The target is an N-acetyltransferase.

Target sequence: MDDVFVHPSADVEDGAAVGAGTKVWHLAHVRSSARVGAGCVIGRNVYVDAGAVVGDRVKIQNNVSVYQGVTIEDEVFVGPCAVFTNDFRPRAQNPTWEITPTLVRRGASIGANATLVCGITVGEYAMVAAGSVVTRDVAPYQLVAGNPARPRGWVDAGGEVVSRDPATPPTGH

Starting nanobody, numbered sequentially along the chain: QVQLQESGGGLVQAGGSLRLSCAASGSTSNIYQMGWYRQAPGKQREFVAISTIVKTDYAGSVKGRFTISRDNAKNTVYLQMNSLEPEDTAVYYCNVVRQSDAYWGQGTQVTVSA

The predicted pose of the binder on its target:
Amino acid sequence: MDDVFVHPSADVEDGAAVGAGTKVWHLAHVRSSARVGAGCVIGRNVYVDAGAVVGDRVKIQNNVSVYQGVTIEDEVFVGPCAVFTNDFRPRAQNPTWEITPTLVRRGASIGANATLVCGITVGEYAMVAAGSVVTRDVAPYQLVAGNPARPRGWVDAGGEVVSRDPATPPTGH
Amino acid sequence: QVQLQESGGGLVQAGGSLRLSCAASGSTSNIYQMGWYRQAPGKQREFVAISTIVKTDYAGSVKGRFTISRDNAKNTVYLQMNSLEPEDTAVYYCNVVRQSDAYWGQGTQVTVSA
Repeated sequence: MDDVFVHPSADVEDGAAVGAGTKVWHLAHVRSSARVGAGCVIGRNVYVDAGAVVGDRVKIQNNVSVYQGVTIEDEVFVGPCAVFTNDFRPRAQNPTWEITPTLVRRGASIGANATLVCGITVGEYAMVAAGSVVTRDVAPYQLVAGNPARPRGWVDAGGEVVSRDPATPPTGH
Repeated sequence: QVQLQESGGGLVQAGGSLRLSCAASGSTSNIYQMGWYRQAPGKQREFVAISTIVKTDYAGSVKGRFTISRDNAKNTVYLQMNSLEPEDTAVYYCNVVRQSDAYWGQGTQVTVSA
């Protein structure tokens, strides 16, 4: 029932919610008030902040911080060393700072070492190429790449490229 | 630096309703999440409902019976609990997340008799 694996070096705080079948690996930290769904993989040295929401069957690879303000829906893949921001105008001394949220829709893939600048939505089954800096919303099934990321084409639900013409969304999925 | 005051718990017959409330005071600007967790005797604390600035979400066991709502002007969160069952018996804890810090209330007992 509550078959959650927590590596001895990981810290899942009291008040964290972690669903059945989830594995939490070395040095990961899941804060009180974080929510992680069922069947997830929380990689080495992953930080899941208070107020972060992670759905079911999500894979978060090594060295990712899922800060407060980030919502990750079911079946998302987050590649190693991907970066989420949550403060659109960061200053070390700013008593009025506010969370700017990020939403990653179901089934999207975030490539290794990509940066998602807060305030965006990554559409369902979208694919963010490794190393990209995403500053605008990504359409469902869209492939984006670069810094700043730009449309490069379209993928299907399995992640196969079905078009490299970014101007024309394919019909049917 | 955030203080939480829960109210509304008590004893109720199965099928009945209760409404919990929780007021936050102190440093309450920029509250990101308000929510409810519960802990039954001998069990781990479990998620019940949350309201963030992005999403409202419920545990599967309460979906359709419980409704979370929030009055941001008063920094108050509510839990309307309908169609209560004996398995809902627990201490209910208010939860607030502000700027990466989590705060918890003292808990309010809800007891649902058969």

Every structure and binding outcome here comes from prediction, with nothing measured.

## Mutant 1: N30->L

N30->L, in the binder's CDR1, leaves predicted binding about the same. The asparagine hydrogen-bonds to the backbone of target W97 and rests against target E98, which leucine only grazes. Nearby, binder Y32 loses some packing, but it and binder Q33 gain hydrogen bonds to the target backbone, which may compensate. The starting design remains the parent.

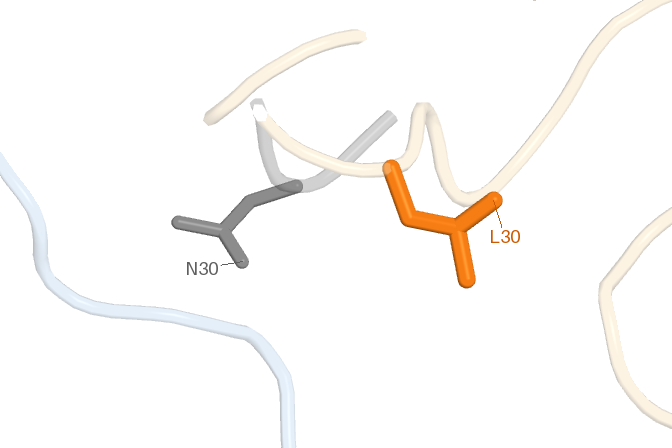
N30->L, with the old binder overlaid on the new pose, the old side chain gray and the new one orange; target residues, blue in close-ups, are too distant to appear. Only one of the repeated predictions is pictured each time, with dashes for its possible hydrogen bonds; some don't hold up in repeat predictions, and the text doesn't count them.

## Mutant 2: V97->H

With V97->H in CDR3, predicted affinity falls sharply. Valine sits against target A50 and G51, small residues that allow a close approach. A larger, polar ring may not fit there, though the mutant has no reliable pose to confirm this.

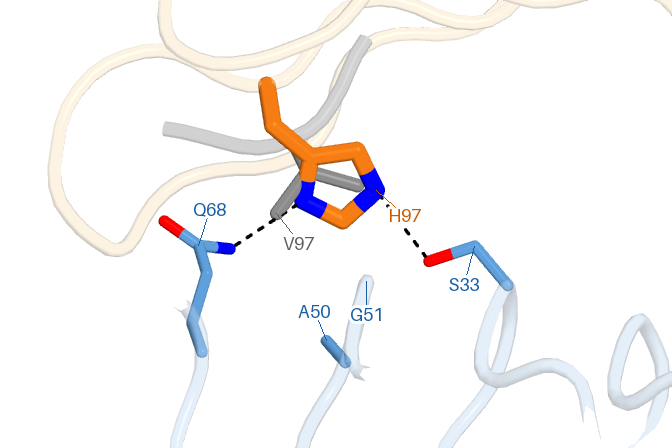
V97->H beside target S33, A50, G51 and Q68.

## Mutant 3: I50->K

The CDR2 substitution I50->K brings a large predicted loss. Isoleucine only brushes target V53, and the mutant cannot be placed with confidence, so the contacts do not explain the result. One possibility is that a positive charge is unwelcome near target R35.

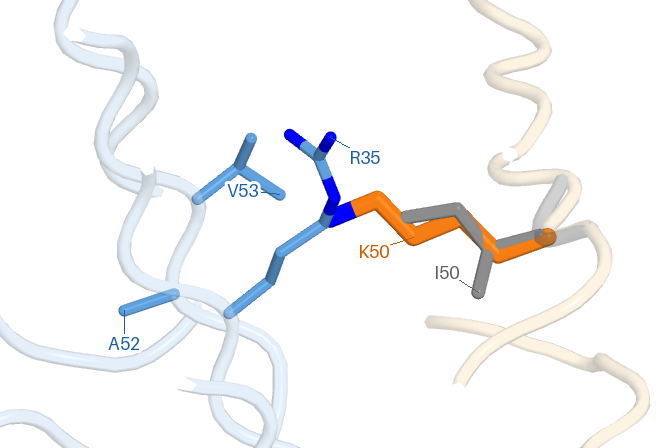
I50->K overlaid on the parent's pose, with target R35, A52 and V53.

## Mutant 4: S100->W

S100->W, in CDR3, is predicted to diminish binding. Serine hydrogen-bonds to target D49 through its side chain and to target R31 through its backbone. Tryptophan keeps the backbone bond and leans on target W97, but that packing apparently cannot replace the bond to the carboxylate.

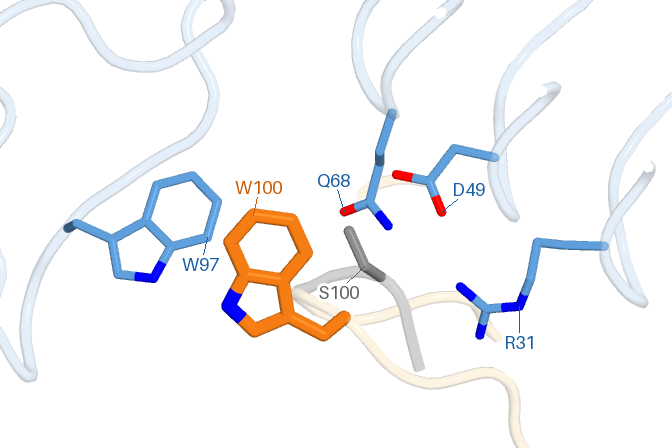
S100->W with target R31, D49, Q68 and W97.

## Mutant 5: Y32->G

Predicted binding is weaker with Y32->G in CDR1. The tyrosine ring lies across target G51, Q68, G69 and I99, whereas glycine hardly reaches target Q68. Contacts appear elsewhere, including a salt bridge from binder K55 to target E73, yet they seem insufficient to offset the missing ring.

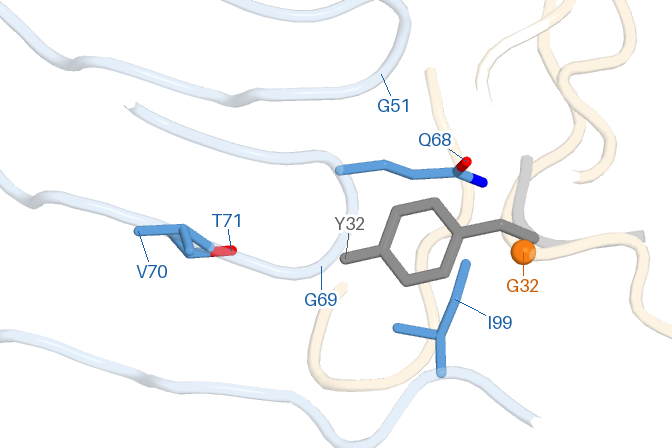
Y32->G with target G51, Q68, G69 and I99.

## Mutant 6: S100->Y

The modelled interaction gets weaker with S100->Y. The backbone bond to target R31 survives, but the bond to target D49 goes and nothing replaces it. Taken with the tryptophan result, this suggests that a short hydroxyl side chain suits this polar spot better than an aromatic one.

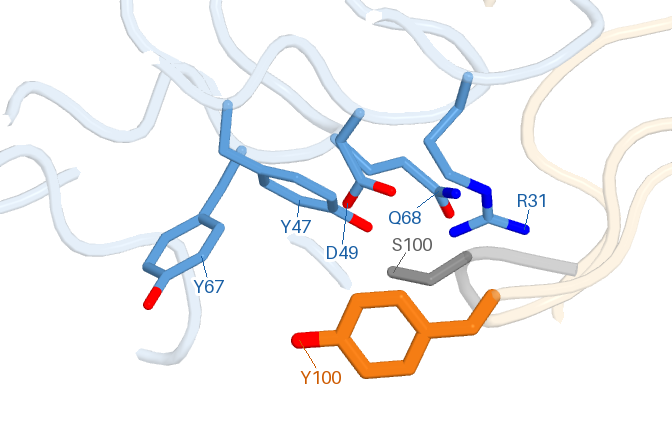
S100->Y among target R31, Y47, D49, Y67 and Q68.

## Mutant 7: Y32->H

Y32->H gives a predicted loss. Histidine still meets target Q68 and I99 but gives up target G51 and G69. Glycines leave flat backbone exposed for a ring to lie on, and the smaller ring probably covers too little of it.

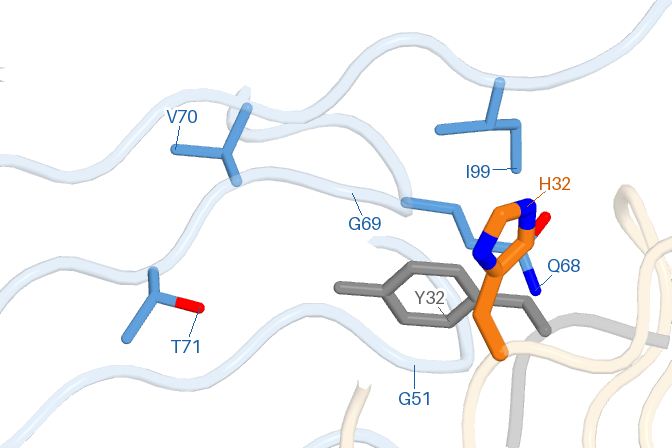
Y32->H facing target G51, Q68, G69 and I99.

## Mutant 8: Y32->L

Predicted affinity falls with Y32->L. No dependable pose emerges, so the leucine's contacts are unknown. Hydrophobicity alone appears not to reproduce what the flat tyrosine ring does against target G51, Q68, G69 and I99.

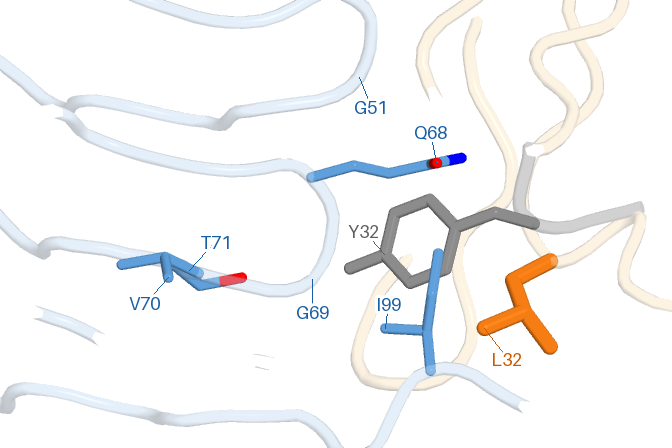
Y32->L near target G51, Q68, G69 and I99.

## Mutant 9: Y32->L and V54->M

Pairing Y32->L in CDR1 with V54->M in CDR2 makes predicted binding much weaker. In the parent, the valine touches target P101 while the tyrosine covers the patch around target G69; the mutant's placement is uncertain. The loss exceeds that of Y32->L alone, suggesting that the long, flexible methionine adds a cost in this background.

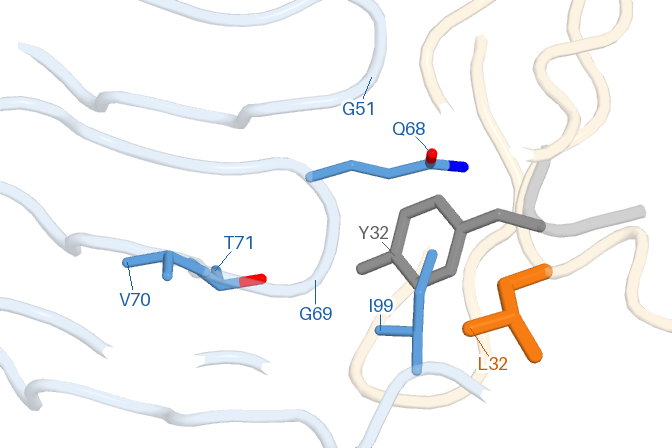
The Y32->L site of the double mutant, with target G51, Q68, G69 and I99.

## Mutant 10: Y32->R and R98->N

Together, Y32->R in CDR1 and R98->N in CDR3 are predicted to diminish binding greatly. A well-packed ring gives way to a flexible, charged chain, and an arginine that only skims target Q68 becomes short and neutral. Without a trustworthy pose or either single mutant, the loss cannot be assigned to one substitution.

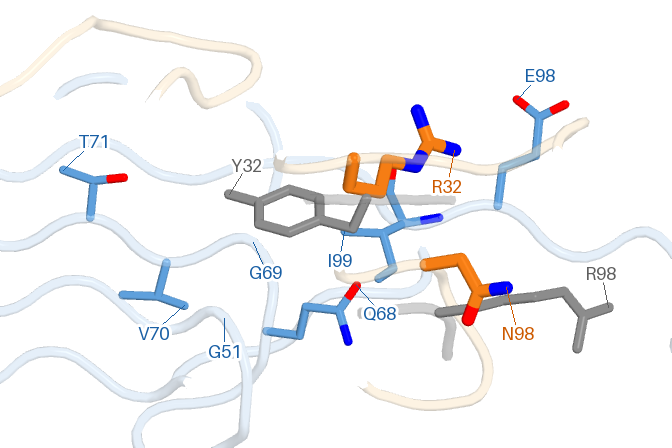
Y32->R and R98->N with target G51, Q68, G69, E98 and I99.

## Mutant 11: Y32->W

Predicted binding is stronger with Y32->W. Tryptophan keeps the tyrosine's contacts with target G51, Q68, G69 and I99, extends to target P101, and hydrogen-bonds to the backbone of target G51. The indole likely helps by offering both a broader face and an NH donor.

In the binder's framework, Y37 gains a hydrogen bond to the backbone of target G15 and F47 meets target A17, while W104 loses its bond to target S32. This mutant becomes the parent.

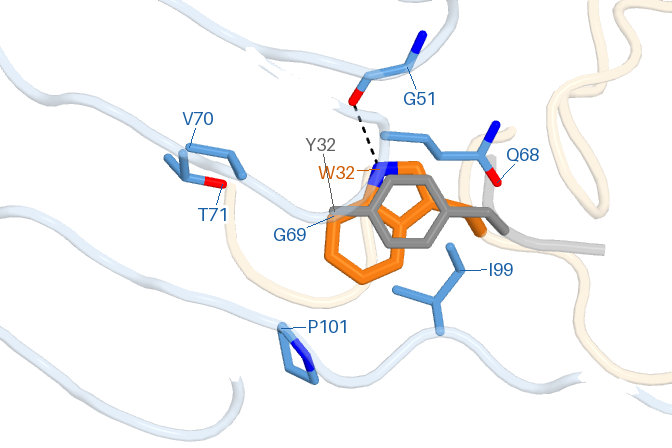
Y32->W with target G51, Q68, G69, I99 and P101.

## Mutant 12: S29->F and V54->I

With S29->F in CDR1 and V54->I in CDR2, predicted affinity rises. Serine makes no lasting contact, whereas phenylalanine settles against target T96 and E98. In the current parent the valine touches target T71 and L103; isoleucine keeps these and adds target P101. Hydrogen bonds also form from binder N30 to the backbone of target T96 and from binder S100 to target D49.

Burying more nonpolar surface plausibly explains the gain, though neither substitution is tested alone. Both are carried into the new parent.

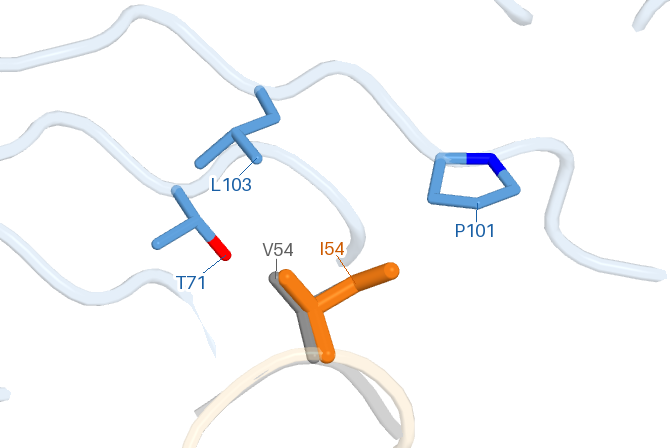
The V54->I site with target T71, P101 and L103.

## Mutant 13: W32->Y

The reversion W32->Y produces a large predicted loss. Tyrosine holds on to target Q68, G69 and I99 but loses target P101 and both the packing and the hydrogen bond at target G51. CDR2 contacts shift too, with binder I54 leaving target T71. The indole thus appears to matter even with binder F29 and I54 present.

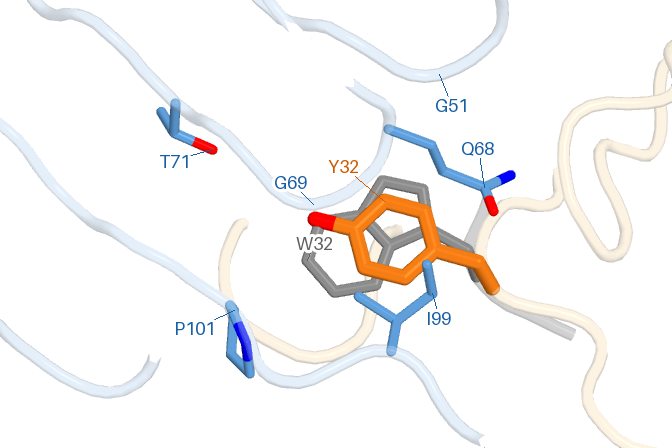
W32->Y beside target G51, Q68, G69, I99 and P101.

## Mutant 14: D57->W

D57->W, in CDR2, makes the modelled interaction far weaker. Aspartate forms a salt bridge with target R35, which tryptophan trades for packing against target V53, G55, T71 and E73. Binder K55 gains a salt bridge to target E73 but leaves target V53, and binder I54 leaves target T71. The original charge pair seems worth more than the added surface.

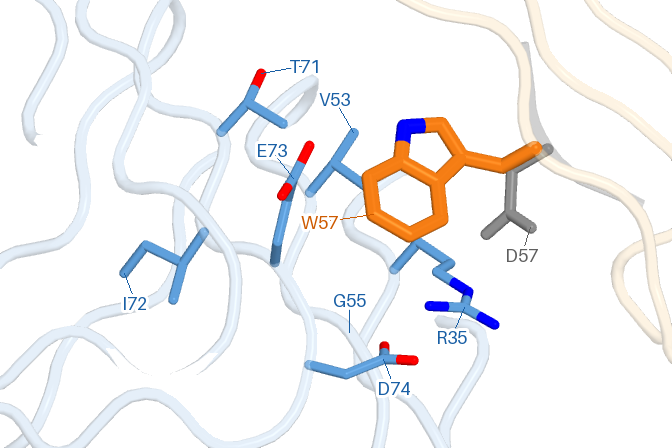
D57->W with target R35, V53, G55, T71 and E73.

## Mutant 15: Q33->L

Q33->L, in CDR1, is predicted to boost binding. Glutamine makes only glancing contact with target S33 and G51, while leucine fits against target G51, which binder W32 also covers. A nonpolar side chain is probably easier to bury here than an amide with no steady partner.

Elsewhere, binder K55 swaps its contact with target V53 for a salt bridge to target E73, binder S100 gains a hydrogen bond to target Q68, and binder I54 leaves target T71. The mutant takes over as parent.

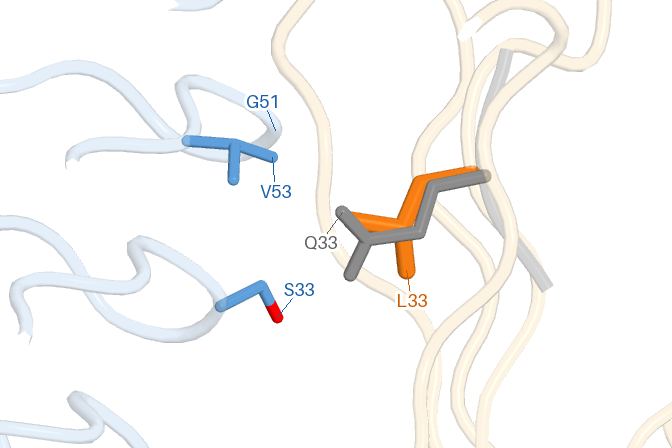
Q33->L with target S33, G51 and V53.

## Mutant 16: T56->I

Predicted affinity is essentially unchanged by T56->I in CDR2. Neither side chain makes a persistent contact with the target, which fits the neutral result. The parent keeps its threonine.

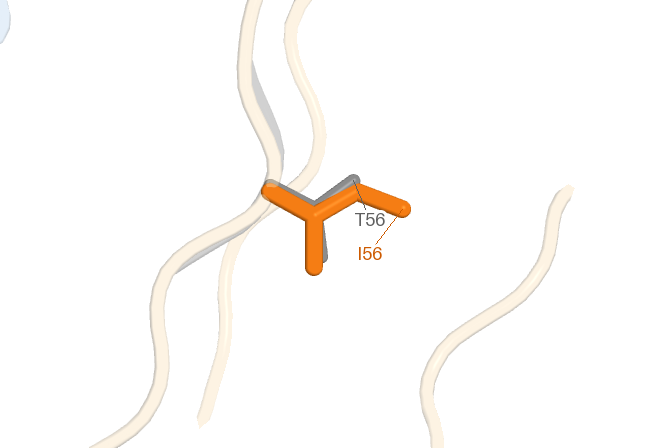
T56->I, with no target residue near enough to draw.

## Mutant 17: W32->V

With W32->V, predicted binding is much weaker. Valine reaches only target Q68 and I99, giving up target G51, G69 and P101 along with the indole's hydrogen bond. In CDR3, binder Q99 also loses its bonds to the backbone of target P95 and W97. Gains elsewhere, such as the restored bond from binder W104 to target S32, apparently fall short.

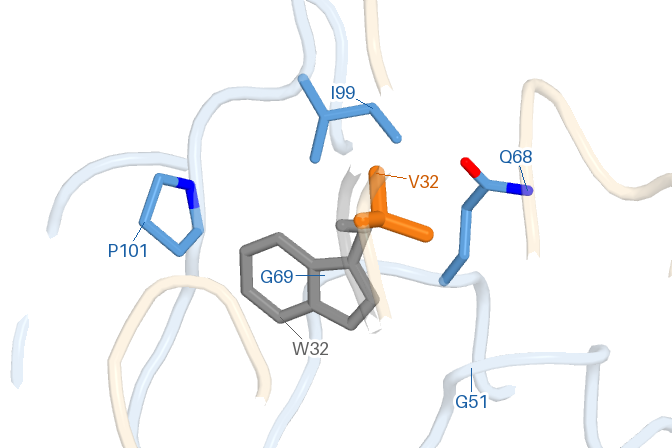
W32->V against target G51, Q68, G69, I99 and P101.

## Mutant 18: W32->N

Predicted affinity falls steeply with W32->N. Like valine, asparagine retains only target Q68 and I99. Its amide can donate a hydrogen bond but is presumably too short to reach the backbone of target G51. Although binder N30 and W104 gain hydrogen bonds, binder I50, K55 and Q99 lose contacts with target R35, T71 and P95, respectively.

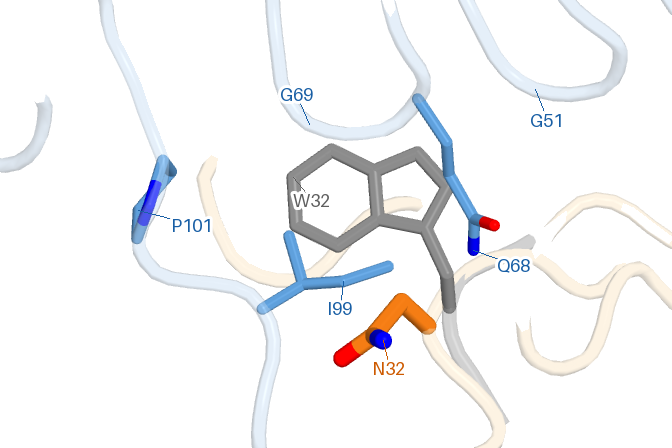
W32->N with target G51, Q68, G69, I99 and P101.

## The final design

Mutant 15 is the best overall, carrying S29->F, Y32->W, Q33->L and V54->I. Its predicted binding is far stronger than that of the starting design, and its interface is modelled with moderate confidence.

Final sequence: QVQLQESGGGLVQAGGSLRLSCAASGSTFNIWLMGWYRQAPGKQREFVAISTIIKTDYAGSVKGRFTISRDNAKNTVYLQMNSLEPEDTAVYYCNVVRQSDAYWGQGTQVTVSA

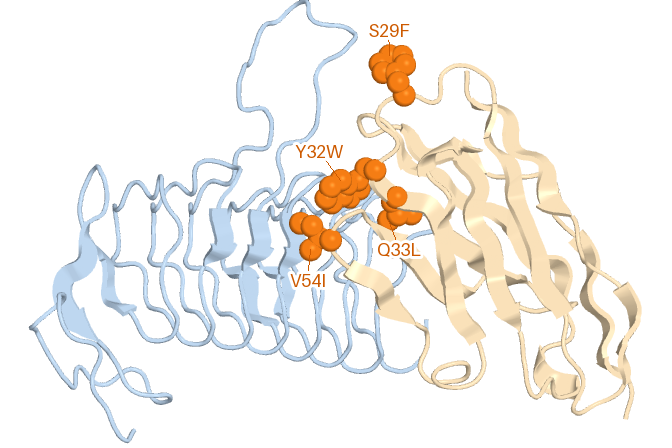
The whole final complex, with the target pale blue, the binder pale orange and side chains that differ from the start as orange spheres.

## What this target wants from a binder

The predictions most clearly favor tryptophan at binder position 32, where a broad ring covers target G51, Q68, G69, I99 and P101 and donates a hydrogen bond to the backbone. Around it they favor nonpolar packing: leucine at 33 against target G51 and, tested only as a pair, phenylalanine at 29 against target T96 with isoleucine at 54 against target P101 and L103.

They also favor keeping binder D57 paired with target R35, a small hydroxyl at 100 for target D49, and a compact valine at 97 against target A50 and G51. Binder Y37, F47, N95, Q99 and W104 also make contacts, but their preferences are untested. Positions 30 and 56 each tolerate the one substitution tried.

By these predictions, the things to avoid in the binder are smaller side chains at 32, bulky aromatics at 57 or 100, histidine at 97, lysine at 50 and possibly methionine at 54. Extra bulk appears to pay when it extends the packing without displacing that residue's own salt bridge or hydrogen bond.